How can a small helical protein grip a surface that is both greasy and charged? This site on a bacterial GIY-YIG domain-containing protein sets isoleucines and tyrosines among arginines, lysines and a glutamate, so a partner must cover nonpolar atoms without stranding charges away from water.

The target sequence is: MFYYTYIIQSQKNNSLYIGYTTNLPKRLKVHNLGLSQSTKPFIPYKLIFYEAFLNRIDAKSREIYLKSGYGRKTINKLLNKYL

The starting minibinder, 70 residues long, is: QLDEAFAFLPSSGEALKRKFAREIARGLLSLKRNGELSEEEARLIYEMLASKFRAIGFDFDSVYRELEAQ

The two are predicted to dock like this:
Amino acid sequence: MFYYTYIIQSQKNNSLYIGYTTNLPKRLKVHNLGLSQSTKPFIPYKLIFYEAFLNRIDAKSREIYLKSGYGRKTINKLLNKYL
Amino acid sequence: QLDEAFAFLPSSGEALKRKFAREIARGLLSLKRNGELSEEEARLIYEMLASKFRAIGFDFDSVYRELEAQ
């Protein structure tokens, strides 16, 4: 099975949220139903990027990195045309 | 595999390495405290991070323990 590190973008203020899941559609629905405290103020969100890993530790380690300041630079490079 | 920052940080000053290390340590601690990582998973990620920081001459353990004590 795959483990996902994902990026969602608020349609209200364009802010980004980085997360982890094994089920992308379900997790996006949880966010947009307002059931996640960290994203609730700025719903709705759309999925703009994800990475799939065969190892959960790789996915969780990627999440930690992408949440860092250098991780933001990586996101800007990955999504340079979209952002 | 993980971190583009480790590719260029070896030439960076100590302050930049410390800033990045603190951000990474906070990320790991947050996931651990939120129940998103088992103790074993947190240990495996910690050991990997400590090894990567050691390869660029930085003591990750000191930063992590400082933040963990908070």

Every structure here is predicted, and every verdict on binding is computed from those structures rather than measured. Each design is made from and compared with the working design, the best one so far. Residues belong to the binder unless marked as the target's.

## Methionine at 27

Is the p.Gly27Met variant affinity-enhancing, affinity-reducing or neutral? It is predicted to be strongly affinity-reducing, and is set aside. Gly27, in helix 2, only grazes target Ile64. A long side chain may not fit where the helices approach, but the variant has no reliable pose to confirm this.

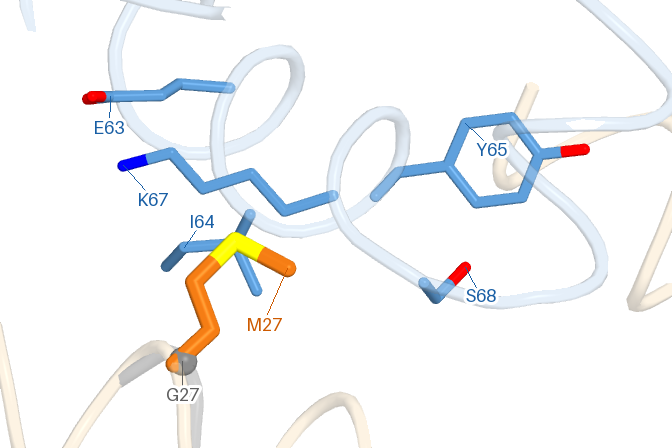
The p.Gly27Met variant is laid onto the earlier pose, with the old residue gray, the new one orange, and target residues including Ile64, Lys67 and Ser68 blue. Throughout, dashed lines are the polar contacts of just the one model drawn; the description keeps to bonds found in a majority of the models.

## Three neighbors in helix 1

Is the effect of p.Asp3Ser + p.Glu4Phe + p.Ala5Val enhancing, neutral or detrimental? It is highly detrimental to predicted affinity, so the working design stands. Asp3 has no steady contact, but Glu4 hydrogen-bonds to target Thr74, and Ala5 rests against target Tyr65 and Tyr70. Lost polarity or added bulk could be responsible, though the variant cannot be placed with confidence.

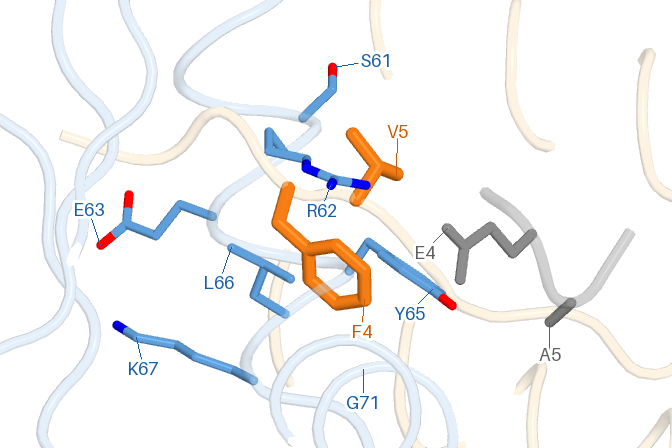
The p.Glu4Phe + p.Ala5Val mutations are laid onto the earlier pose, near target Arg62, Tyr65 and Leu66.

## Aspartate at 1

Does p.Gln1Asp cost us anything in binding? No, predicted binding holds, although the mutation is not kept. Gln1 has no stable partner, whereas Asp1 makes backbone-mediated hydrogen bonds with target Tyr65 and Thr74. At a chain end, such bonds may do little more than replace bonds to water.

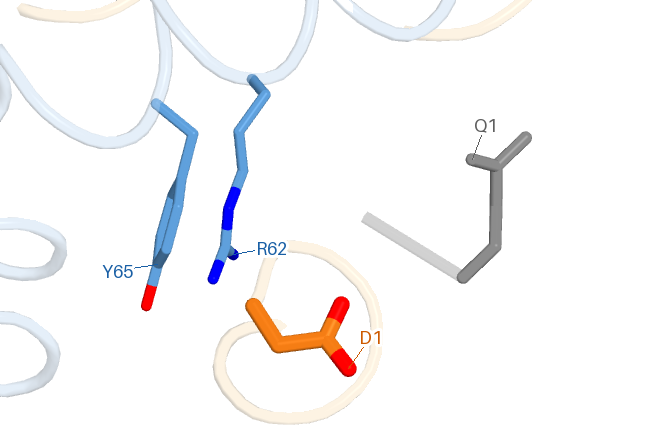
The p.Gln1Asp mutation appears beside target Arg62 and Tyr65, with the old binder laid onto the new pose.

## Aspartate at 31

Consider p.Leu31Asp. Does it raise, lower or preserve binding? It preserves it in the model, and the working design is unchanged. Leu31, in helix 2, lies against target Glu63 and Ile64. Asp31 instead touches target Tyr20 and forms a salt bridge with target Lys60, while sitting near the like charge of target Glu63.

The pose also shifts. Leu9 and Phe20 lose their packing on the target's tyrosines, while Gln1, Leu2 and Glu4 gain contacts, so the even result probably reflects trades across the interface.

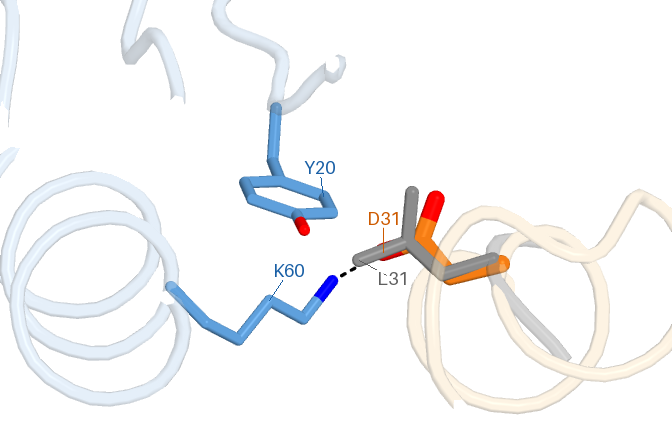
The p.Leu31Asp mutation appears with target Tyr20 and Lys60, with the old binder laid onto the new pose.

## Isoleucine at 20

Would you class p.Phe20Ile as affinity-enhancing, affinity-reducing or neutral? It sharply reduces computed affinity and is dropped. From helix 2, Phe20 spans target Tyr65, Ser68 and Tyr70. Ile20 reaches only target Tyr70, and Leu9 loses its contact with that ring. Isoleucine is hydrophobic too, but apparently cannot replace a broad aromatic face.

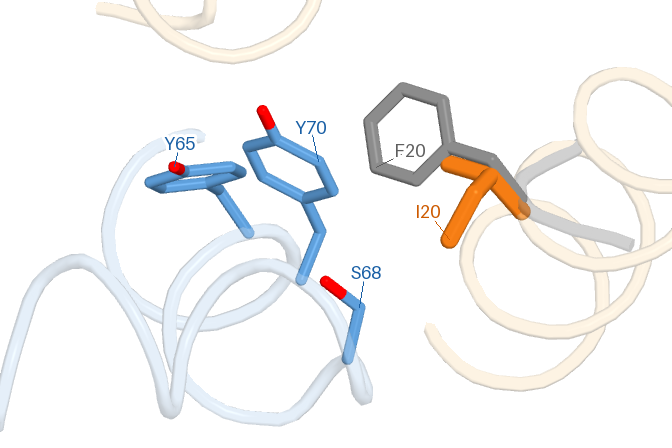
The p.Phe20Ile mutation is shown with target Tyr65, Ser68 and Tyr70.

## A mutation in each helix

Does p.Leu2Phe + p.Glu23Lys + p.Ile45Leu enhance affinity, leave it alone or harm it? The predicted harm is large, and none of the three is kept. Beforehand, Leu2 skims the target, Glu23 hydrogen-bonds to the backbone of target Gly69, and Ile45 meets target Ile57. A lysine side chain cannot accept a hydrogen bond as glutamate does, but with no trustworthy pose and three changes, the cause stays open.

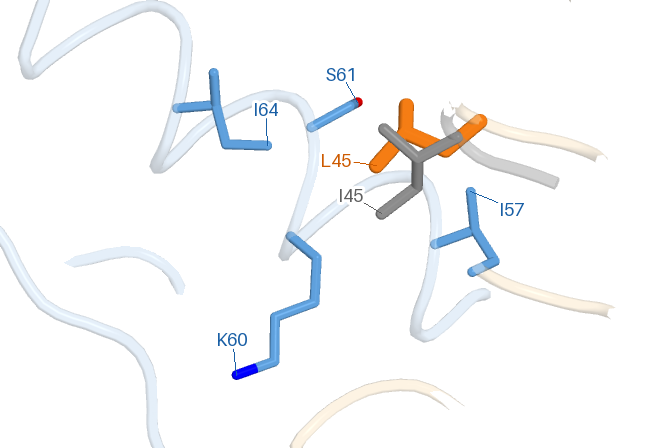
The p.Ile45Leu mutation is shown with target Ile57, Lys60, Ser61 and Ile64.

## Positions 1, 4 and 8

Is there a price for p.Gln1Ser + p.Glu4Asp + p.Phe8Tyr? No, modelled binding stays about level, and the working design remains. Ser1 gains a backbone hydrogen bond with target Tyr65, and Tyr8 reaches target Tyr70, where Phe8 had no steady contact. The shorter Asp4 gives up target Thr74. These changes may cancel, or each may matter little.

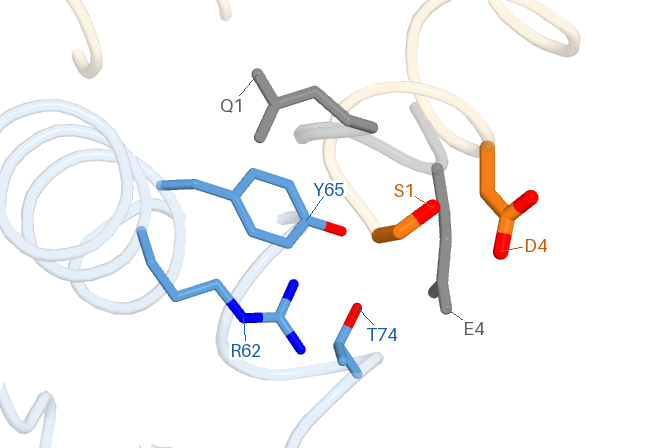
The p.Gln1Ser + p.Glu4Asp mutations appear with target Arg62, Tyr65 and Thr74, with the old binder laid onto the new pose.

## Alanine at 37

Take p.Leu37Ala. Does binding rise, fall or hold? It is predicted to fall, so leucine stays. Leu37, in the loop between helices 2 and 3, leans on target Lys60, which alanine hardly reaches. Neighboring Glu36 loses its salt bridge to that lysine, and its backbone hydrogen bond moves from target Arg56 to target Lys60. Leucine may hold the lysine's hydrocarbon stem in position for charge pairing.

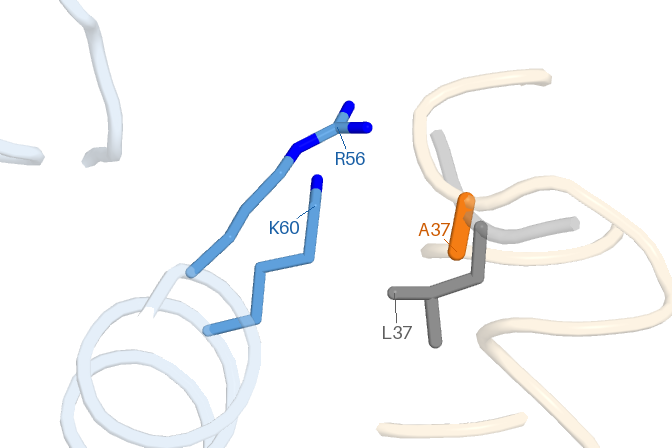
The p.Leu37Ala mutation is shown with target Arg56 and Lys60.

## Glutamate at 16

Is p.Leu16Glu an affinity-enhancing, affinity-reducing or neutral variant? It is affinity-enhancing in the prediction, and becomes the working design. Leu16, in helix 2, merely brushes target Tyr70, whereas Glu16 lies against it and hydrogen-bonds to it. Glutamate plausibly suits a tyrosine by offering both methylene groups for packing and an acceptor for the hydroxyl. A new salt bridge between Glu4 and target Arg62 may also contribute.

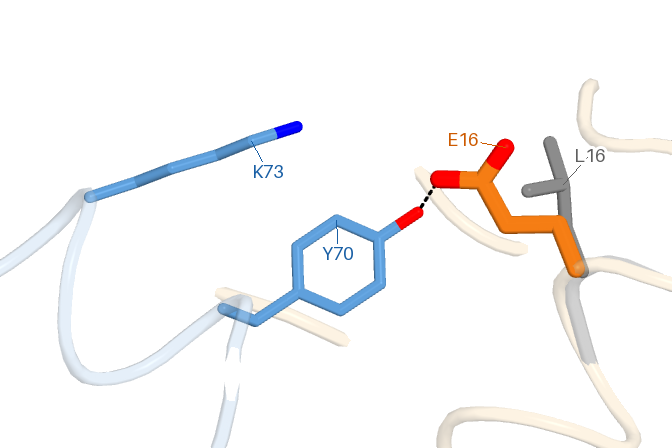
The p.Leu16Glu mutation is shown with target Tyr70 and Lys73.

## Positions 16, 31 and 36

Is p.Glu16Met + p.Leu31Arg + p.Glu36Val enhancing, neutral or detrimental? It is severely detrimental to computed affinity, and is discarded. Met16 still touches target Tyr70 but lacks the hydrogen bond. Val36 forfeits the loop's bonds to target Arg56 and Lys60. Arg31 pairs with target Glu63, yet approaches the positive target Lys67. Although Glu41 picks up a salt bridge to target Lys60, the combined losses seem to dominate.

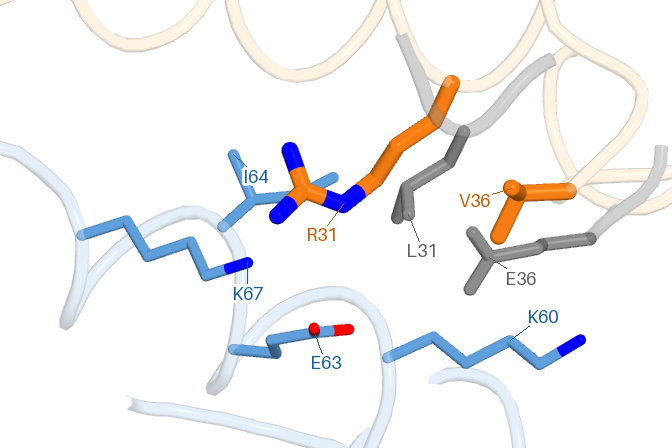
The p.Leu31Arg + p.Glu36Val mutations are shown with target Lys60, Glu63, Ile64 and Lys67.

## Isoleucine at 27

Does p.Gly27Ile cost any binding? Yes, predicted binding weakens, and glycine stays. Ile27 makes fuller contact, reaching target Ile64, Lys67 and Ser68, and helix 3 gains contacts too. However, Leu28 leaves target Ile64, and Glu36 loses its salt bridge to target Lys60. Together with the methionine result, this suggests that bulk at 27 disturbs the seating of other residues.

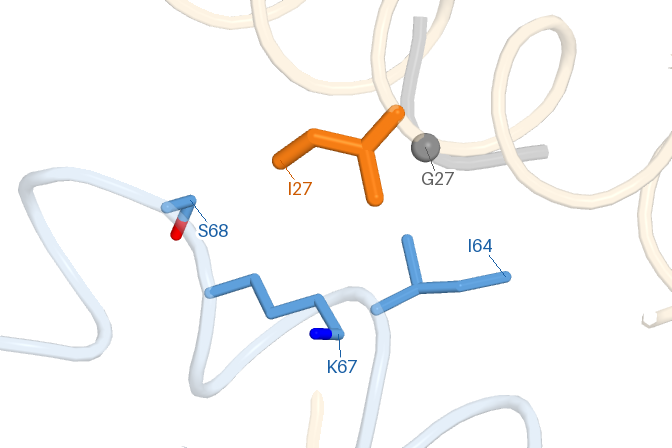
The p.Gly27Ile mutation is shown with target Ile64, Lys67 and Ser68.

## Positions 8, 24 and 44

Consider p.Phe8Glu + p.Ile24Leu + p.Leu44Val. Is binding raised, lowered or preserved? The model has it raised, and all three join Glu16 in the working design. Leu24 keeps the contact with target Ile64, which Ile45 now shares, and Val44 meets target Ile57, where Leu44 had no steady partner. Glu8 largely gives up the packing of Phe8 on target Tyr70, and Glu4 loses its bridge to target Arg62. A better fit around the target's isoleucines could explain the gain, but no mutation can take the credit alone.

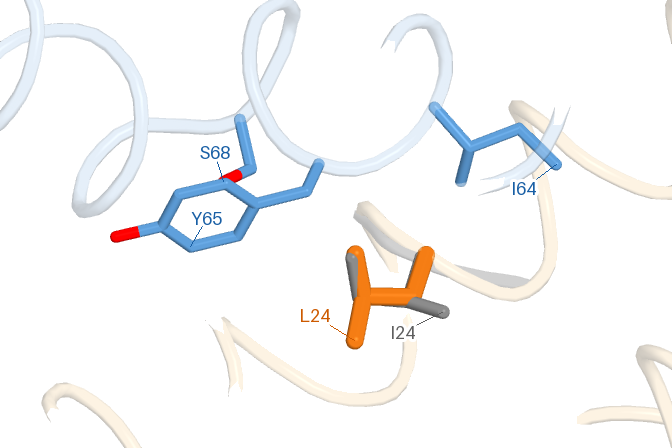
The p.Ile24Leu mutation is shown with target Ile64, Tyr65 and Ser68.

## Methionine at 5

Does the p.Ala5Met variant enhance affinity, reduce it or leave it unchanged? It reduces predicted affinity and is not carried forward. Both side chains lie against target Tyr65 and Tyr70, so the contacts do not explain the result. Helix 1 may simply sit better with a small residue here.

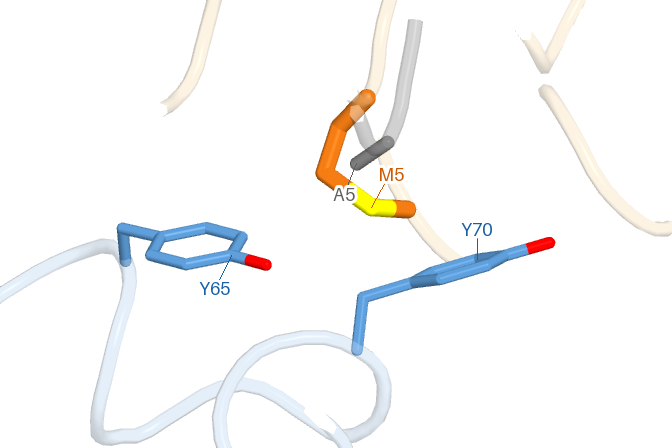
The p.Ala5Met mutation is shown with target Tyr65 and Tyr70.

## Valine at 20

How would you class p.Phe20Val: enhancing, neutral or detrimental? It is detrimental to modelled affinity, so phenylalanine stays. Like isoleucine, valine retains target Tyr70 but loses target Tyr65 and Ser68. Glu23 also slips off that serine, while Gln1 and Glu4 gain contacts elsewhere. Both branched replacements appear to lack the ring's reach.

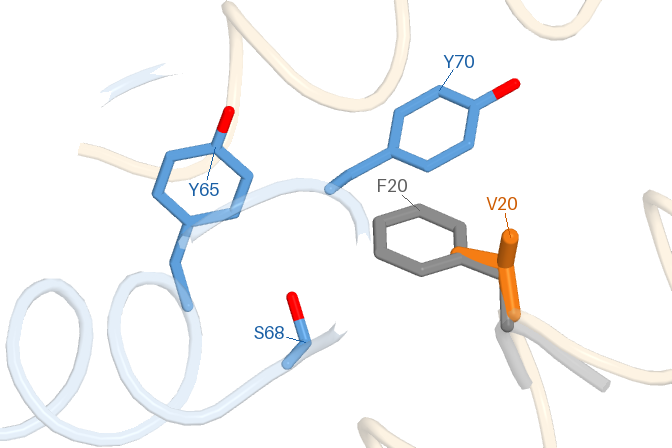
The p.Phe20Val mutation is shown with target Tyr65, Ser68 and Tyr70.

## Aspartate at 1 again

Does p.Gln1Asp cost anything in the present working design? No, it gains predicted binding and is adopted. Gln1 only skirts the target. Asp1 makes the backbone hydrogen bonds with target Tyr65 and Thr74 seen earlier, and now adds a salt bridge to target Arg62, although Ala5 loses contact with target Tyr65. That bridge is absent in the earlier, neutral design, which may explain why one mutation fares differently in two backgrounds.

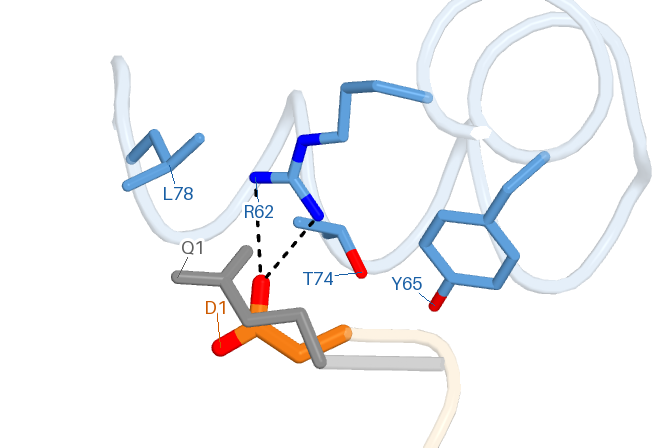
The p.Gln1Asp mutation is shown with target Arg62, Tyr65, Thr74 and Leu78.

## Positions 9, 41 and 44

Take p.Leu9His + p.Glu41Ser + p.Val44Met. Does it raise, lower or preserve binding? It lowers predicted binding greatly, and the working design stands. His9 keeps contact with target Tyr70 and adds a hydrogen bond. In helix 3, however, Ser41 loses the salt bridge to target Arg56, and both Ser41 and Met44 scarcely reach target Ile57. Asp1 also loses its bridge to target Arg62. A loosened helix 3 is a plausible cause, though the mutations are not tested separately.

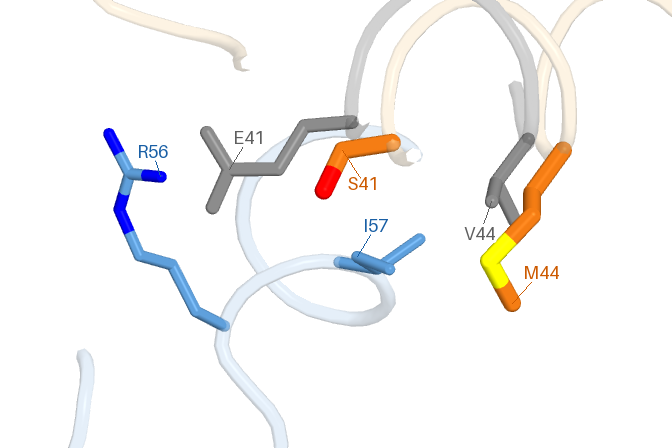
The p.Glu41Ser + p.Val44Met mutations are shown with target Arg56 and Ile57.

## Aspartate at 4

Is the p.Glu4Asp variant affinity-enhancing, affinity-reducing or neutral? It is predicted to be neutral, and glutamate is retained. Glu4 now forms a salt bridge with target Lys77, while aspartate, one methylene shorter, finds no lasting partner. Glu4 changes partners from design to design, which suggests that this bridge is worth little.

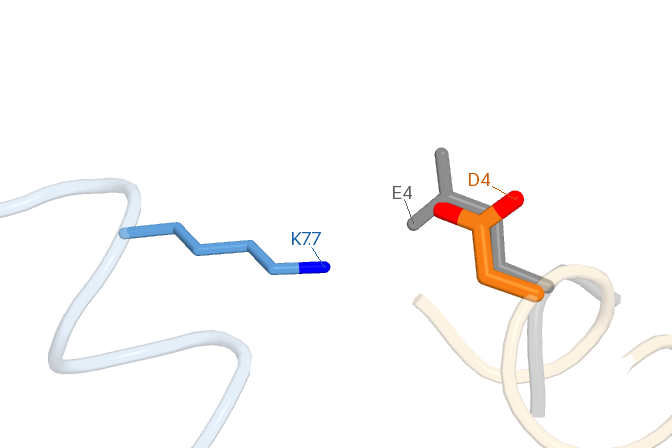
The p.Glu4Asp mutation is shown with target Lys77.

## Positions 2, 12 and 45

Is the effect of p.Leu2Asn + p.Ser12Met + p.Ile45Tyr enhancing, neutral or detrimental? It is strongly detrimental to expected affinity, and the set is dropped. In the working design, Leu2 rests on target Tyr65, the loop residue Ser12 grazes target Tyr70, and Ile45 contacts target Ile57 and Ile64. Asparagine removes nonpolar surface and tyrosine may crowd the isoleucines, but without a dependable pose these remain guesses.

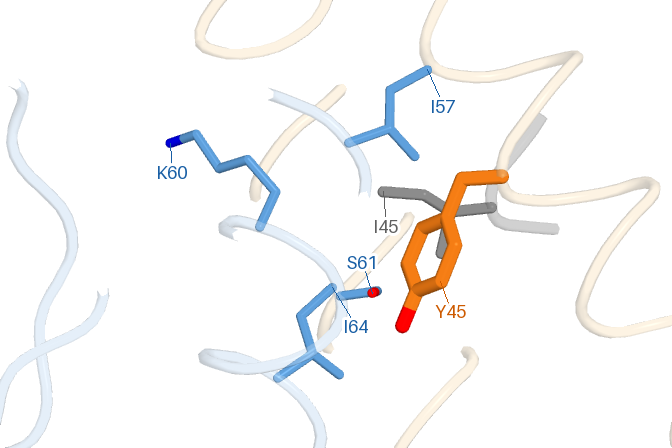
The p.Ile45Tyr mutation is shown with target Ile57, Lys60, Ser61 and Ile64.

## What the target asks of a binder

The best design of the series carries p.Gln1Asp + p.Phe8Glu + p.Leu16Glu + p.Ile24Leu + p.Leu44Val. It ranks far above the start in predicted binding, and its interface is modelled with confidence.

Its sequence is: DLDEAFAELPSSGEAEKRKFARELARGLLSLKRNGELSEEEARVIYEMLASKFRAIGFDFDSVYRELEAQ

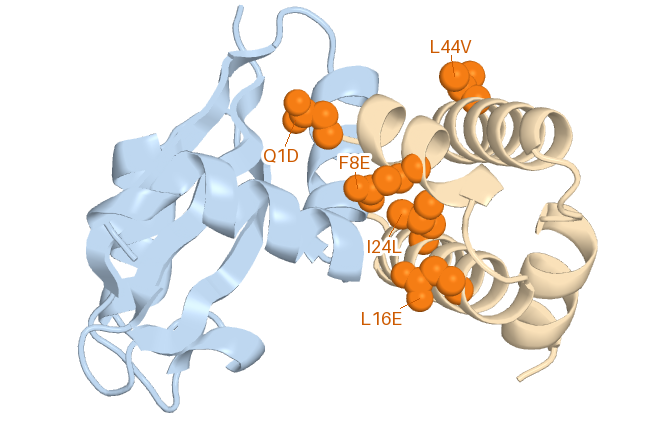
The whole final complex is shown with the target pale blue, the binder pale orange, and the side chains that differ from the start as orange spheres.

The predictions favor a closely fitted nonpolar center. An aromatic ring at 20 spans target Tyr65, Ser68 and Tyr70, supported by Leu2, Leu9 and a small Ala5. Leucines at 24, 28 and 31 cover target Ile64, with glycine at 27 apparently leaving room for it. Val44 and Ile45 bring compact aliphatic groups to target Ile57.

Around that center, the predictions favor acidic side chains facing the target's positive charges: Asp1 at target Arg62, Glu41 at target Arg56, and Glu36 at target Lys60, backed by Leu37. Glutamate is also preferred to leucine at 16, beside target Tyr70, although the final model retains only its packing and not its hydrogen bond. Position 4 accepts either acid.

The models argue against bulk at 5 or 27, small branched replacements for Phe20, and trimming Leu37 to alanine. Less directly, since the evidence comes from combined mutations, they also argue against removing the acids at 23, 36 and 41 or replacing Ile45.